# Substitutions in a minibinder against a Bacillota transcriptional regulator

The target is a transcriptional regulator from Bacillota, or possibly one domain of it.

Target sequence: MLDSQLHFLLLRCYNNTSRLVSQRTQKVGLLSGQPKILECLLDQDGRTPKELGLMCALDKSTITSLLAKMERQELVRRVTQDSDRRSVRIYLTDLGREKAYQVIEIFHDVDEMALQGLSQEERGALIQSLQSVLKSLEGITHA

Starting binder: SPLSTYQYFLNIIRHHYTQSVQMYKSGELNEDEFLRHLKIIEKFLIHVTKRYIRDVKEEIRRNQ

Every structure and outcome here comes from computational prediction, with nothing measured in an assay.

## Around target D94 and Y101

I40Y, in the binder's second helix, is predicted to impair binding severely. The isoleucine nestles against target D94, R97, E98 and Y101, whereas tyrosine keeps only D94 and R97, and binder I41 also loses Y101. The ring is probably too bulky for this spot, and the starting sequence remains the working design.

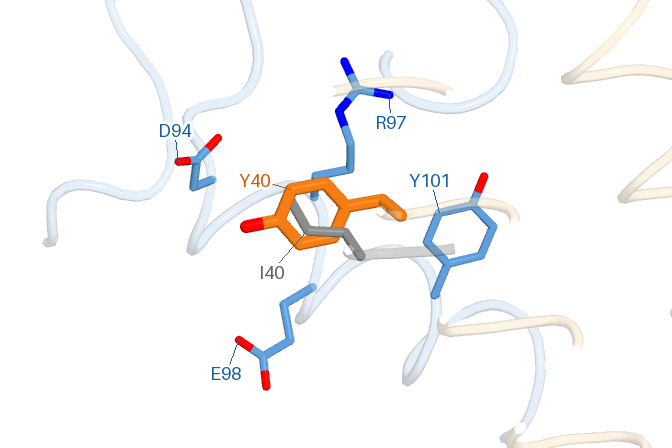
I40Y beside target D94, R97, E98 and Y101, with the old side chain gray, the new one orange and target residues blue. Only one of the repeated predictions is pictured each time, with dashes for its possible hydrogen bonds; the text counts only contacts that most of the models share.

In the first helix, H16F also brings a large predicted loss of binding. Histidine lies against target L42 and Y101 and hydrogen-bonds to the latter. Phenylalanine, which has no polar group, leaves both for target R97, while binder H37 stops packing against that arginine. This rearrangement may explain the loss, and histidine stays.

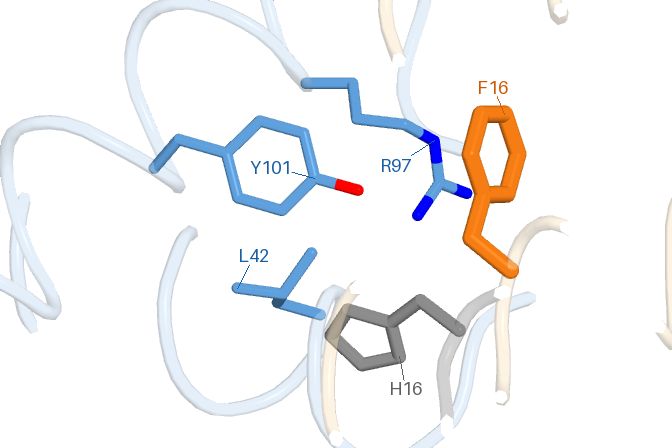
H16F with target L42, R97 and Y101.

H16Y leaves predicted binding about the same. Tyrosine gives up the hydrogen bond but holds on to target L42 and Y101 and reaches D43. It differs from phenylalanine only by a hydroxyl, which suggests that polarity matters more here than ring size. The working design is unchanged.

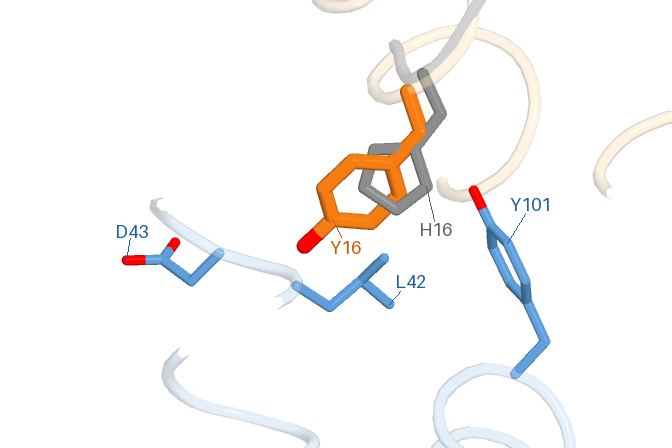
H16Y with target L42, D43 and Y101.

With R36W, in the second helix, predicted binding falls sharply. Arginine forms a salt bridge with target D94. Tryptophan still touches that aspartate and hydrogen-bonds to it, but a neutral indole seems a poor replacement for a positive charge, so R36 is kept.

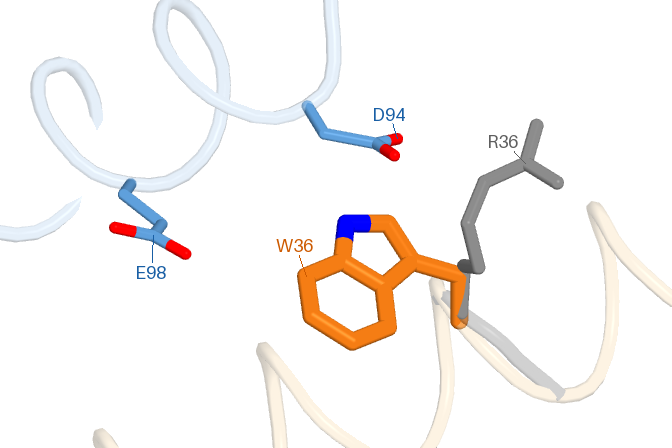
R36W with target D94 and E98.

## Along the binder's first helix

I12V is predicted to improve binding. Isoleucine only grazes target I104, while the shorter valine settles against it, even as binder H16 loses its hydrogen bond to target Y101. Removing a carbon may let the hydrophobic surfaces fit more closely. This variant becomes the working design.

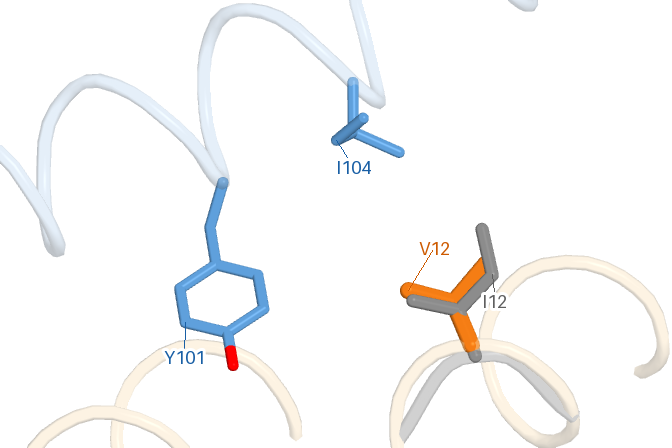
I12V with target Y101 and I104.

T5Q makes no appreciable difference to predicted binding. Threonine is only in marginal contact with target H108, whereas glutamine hydrogen-bonds to H108 and E112 and rests against E112. Polar contacts at an interface's edge compete with water, which may be why they add so little. T5 stays.

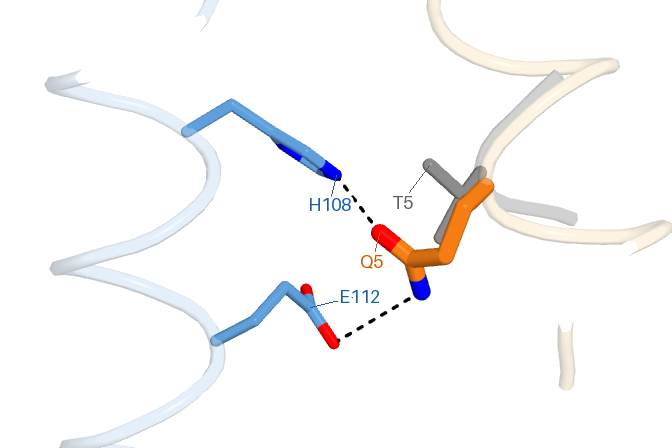
T5Q with target H108 and E112.

Predicted binding is essentially unchanged by K25L. Neither lysine nor leucine makes a lasting contact with the target, so the interface has little to gain or lose. The substitution is not carried forward.

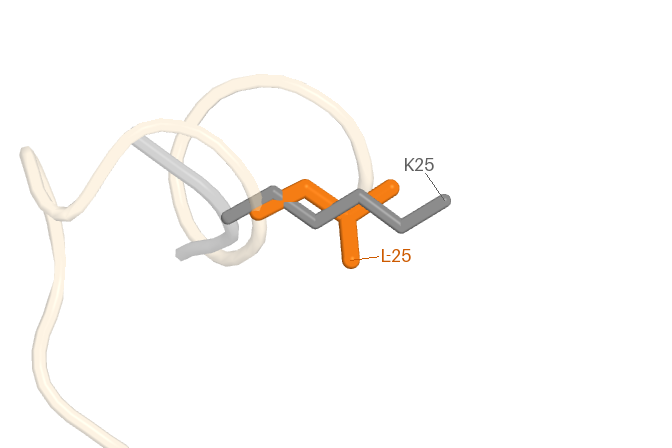
K25L, with no target residue near enough to be drawn.

## Target Y101 and neighboring L42

F44Y, in the second helix, is predicted to impair binding. Both rings lie against target Y101, and tyrosine adds a hydrogen bond to that residue's backbone. The contacts alone do not explain the loss, though stripping water from the hydroxyl could cost more than the bond returns. The working design keeps F44.

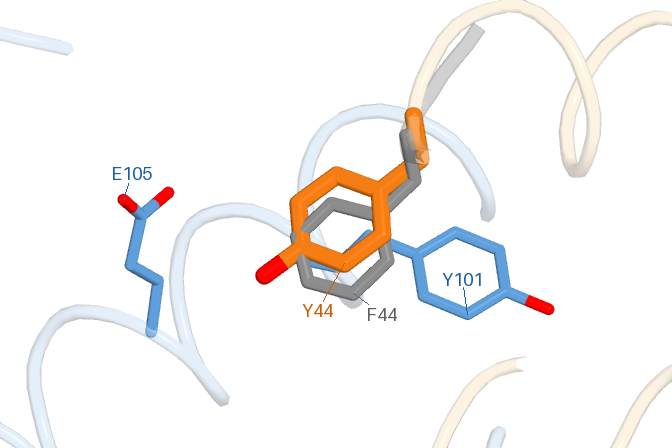
F44Y with target Y101 and E105.

H16L weakens predicted binding. Leucine touches target L42 and Y101 as histidine does, and binder Q19 gains a hydrogen bond to the L42 backbone, so no lost contact accounts for the result. Taken with H16F, it suggests that purely hydrophobic side chains suit this position poorly. Leucine is dropped.

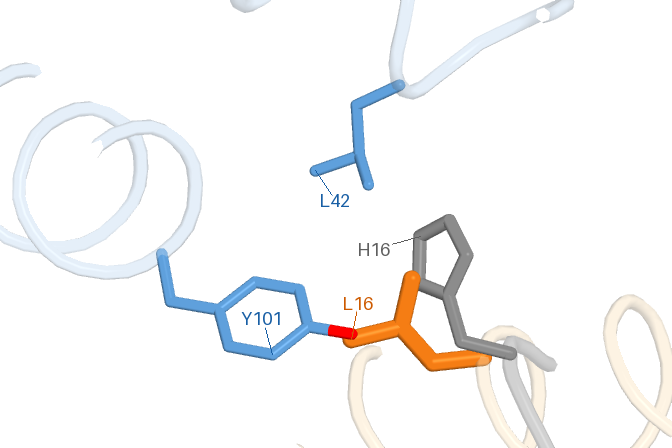
H16L with target L42 and Y101.

For I41L, in the second helix, the predicted effect on binding is negligible. Either isomer leans on target Y101, and the branching pattern appears to matter little. I41 remains.

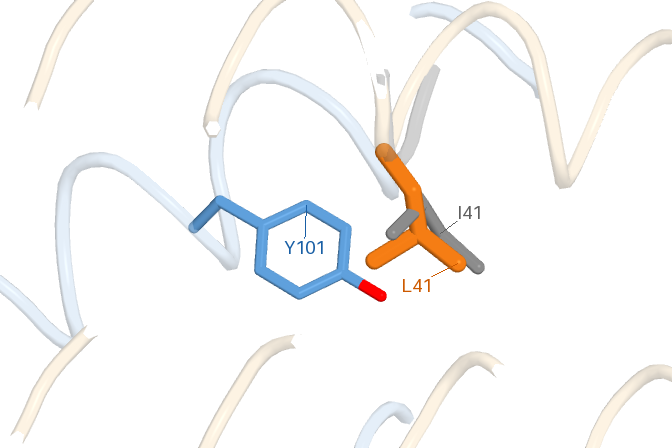
I41L with target Y101.

H16Y, now in the presence of V12, again leaves predicted binding level. Tyrosine preserves histidine's contacts with target L42 and Y101, consistent with a polar aromatic being tolerated here. It is not adopted.

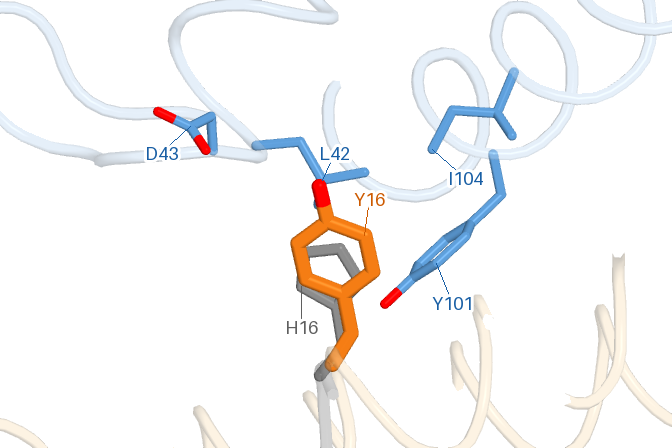
H16Y with target L42, D43, Y101 and I104.

## Acidic residues facing the second helix

R51W is predicted to impair binding greatly. Arginine forms salt bridges with target E105 and D109, while tryptophan finds no stable partner. The packing shifts too: binder F9 and F44 replace V12 against target I104, and binder I41 loses target Y101. Lost charge pairing is the likeliest cause, and R51 is retained.

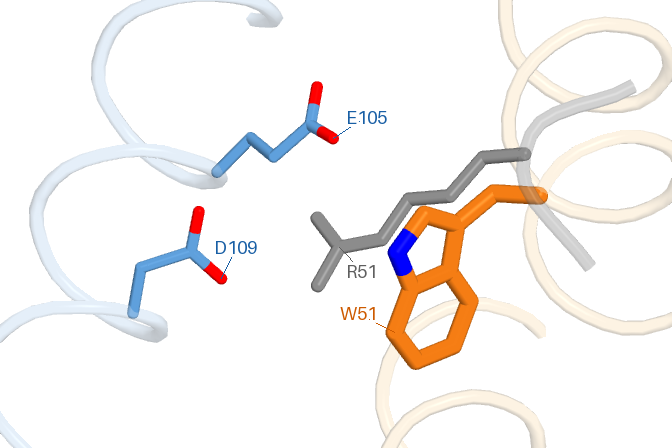
R51W with target E105 and D109.

Predicted binding declines with R36L. Leucine still touches target D94 but cannot form arginine's salt bridge. Both neutral replacements at this position keep contact and still fare worse, which points to charge as the useful property. The arginine stays.

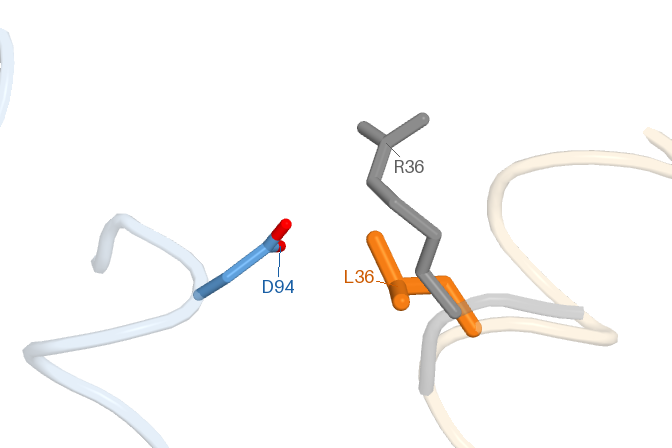
R36L with target D94.

## From the target's L42 region to H108

H16N is predicted to improve binding. Asparagine keeps the contacts with target L42 and Y101, and the differences appear elsewhere. Binder T5 now touches and hydrogen-bonds to target H108, and binder F9 reaches target I104. Meanwhile, binder Q19 loses a hydrogen bond to the target D43 backbone, and binder I41 leaves Y101.

A smaller, neutral polar residue may let the first helix seat better along its length, although no single contact can be credited. N16 joins V12 in the working design.

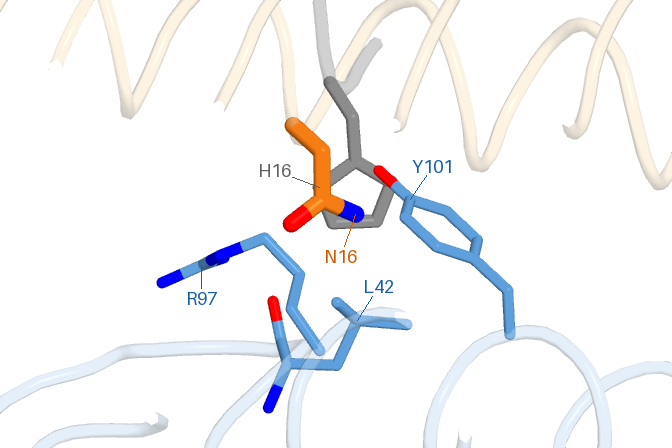
H16N with target L42, R97 and Y101.

Q19G has little effect on predicted binding. Glutamine hydrogen-bonds to the target backbone at L42 and D45 and lies against Q44, and glycine does none of this. The contacts do not explain why their removal is tolerated, but this edge evidently contributes less than its appearance suggests. Q19 is kept.

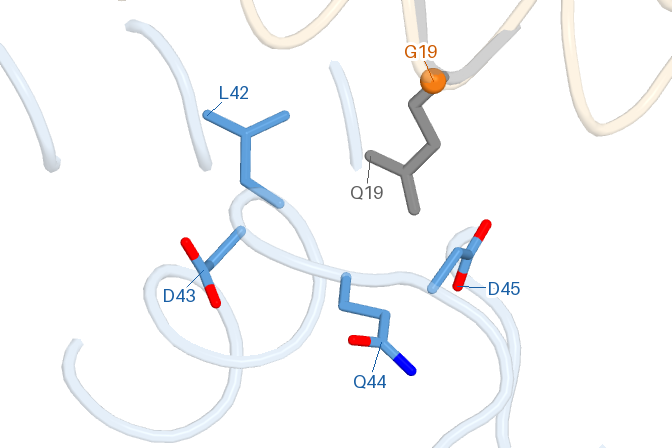
Q19G with target L42, D43, Q44 and D45.

With V12W, predicted binding holds about steady. Tryptophan retains valine's contact with target I104 and extends to E39, L42 and D43, while binder F44 also picks up I104. There is room for a large ring, so small size is not a requirement, but covering acidic residues may offset the extra packing. Valine stays.

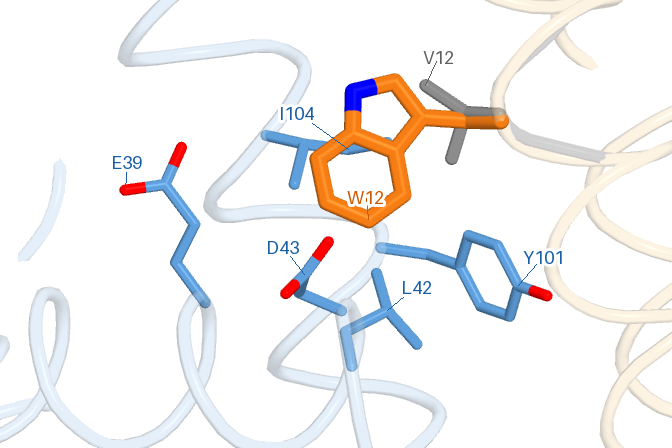
V12W with target E39, L42, D43, Y101 and I104.

N16K is predicted to impair binding. Lysine keeps target L42 and Y101 and adds a hydrogen bond to the L42 backbone. However, the shifts seen with H16N reverse: binder T5 loses target H108 and binder F9 loses target I104, while binder Q19 and I41 regain their earlier contacts. A long, charged side chain may undo the seating that asparagine allows, and N16 remains.

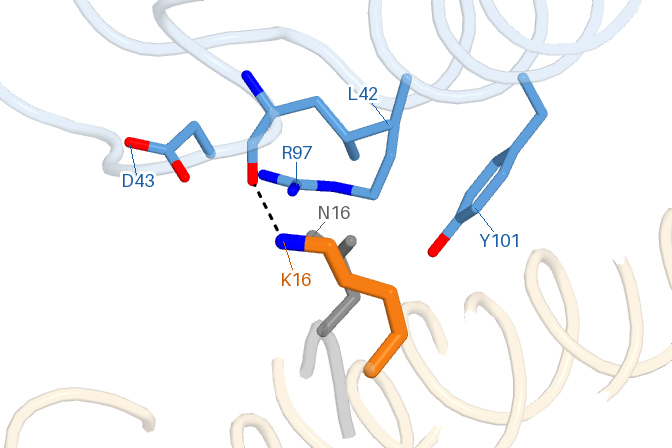
N16K with target L42, D43, R97 and Y101.

F9R causes a steep drop in predicted binding. Phenylalanine spans target I104, E105 and H108. Arginine forms salt bridges with target E105 and D109 but abandons I104 and H108, and binder T5 loses its hydrogen bond to H108. Binder R51 already pairs with those acids, so more positive charge probably cannot repay the lost aromatic packing. F9 is retained.

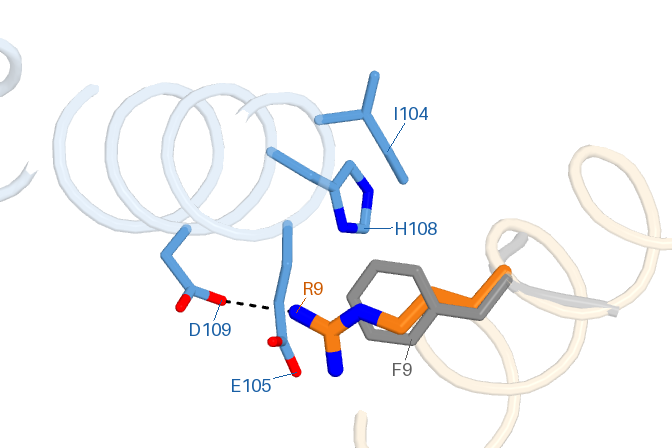
F9R with target I104, E105, H108 and D109.

## The interface as a whole

The best design overall is I12V/H16N. It is predicted to bind far better than the starting sequence, and its interface is modelled with confidence.

Final binder: SPLSTYQYFLNVIRHNYTQSVQMYKSGELNEDEFLRHLKIIEKFLIHVTKRYIRDVKEEIRRNQ

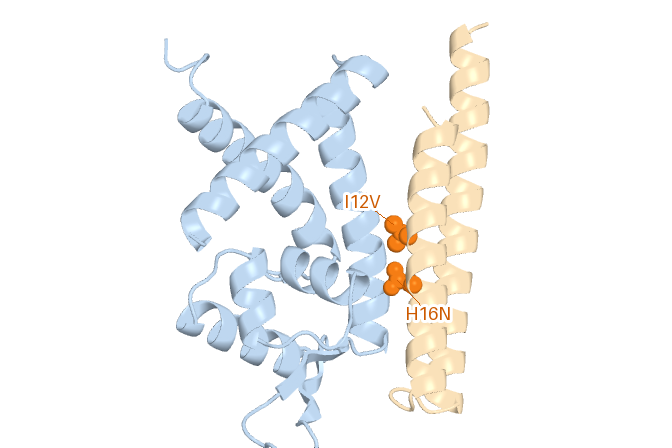
The final complex, with the target pale blue, the binder pale orange and the I12V/H16N side chains as orange spheres.

The predictions favor a binder that covers target Y101, I104 and H108 with well-fitted nonpolar side chains and meets the flanking acids with positive charge. On the binder, that means an aromatic F9, an aliphatic I40 and a phenylalanine at 44, with R36 facing target D94 and R51 facing target E105 and D109. Binder position 16 does best with small, neutral, polar asparagine, followed by histidine or tyrosine. At position 12, valine is favored over isoleucine, and tryptophan does about as well as valine.

The predictions argue against neutral replacements for either arginine, tyrosine at 40 or 44, arginine at 9, and phenylalanine, leucine or lysine at 16. Binder positions 5, 19, 25 and 41 each tolerate the one substitution tried. On this target, an added hydrogen bond or salt bridge is no guarantee of better predicted binding, especially when it comes at the expense of existing packing.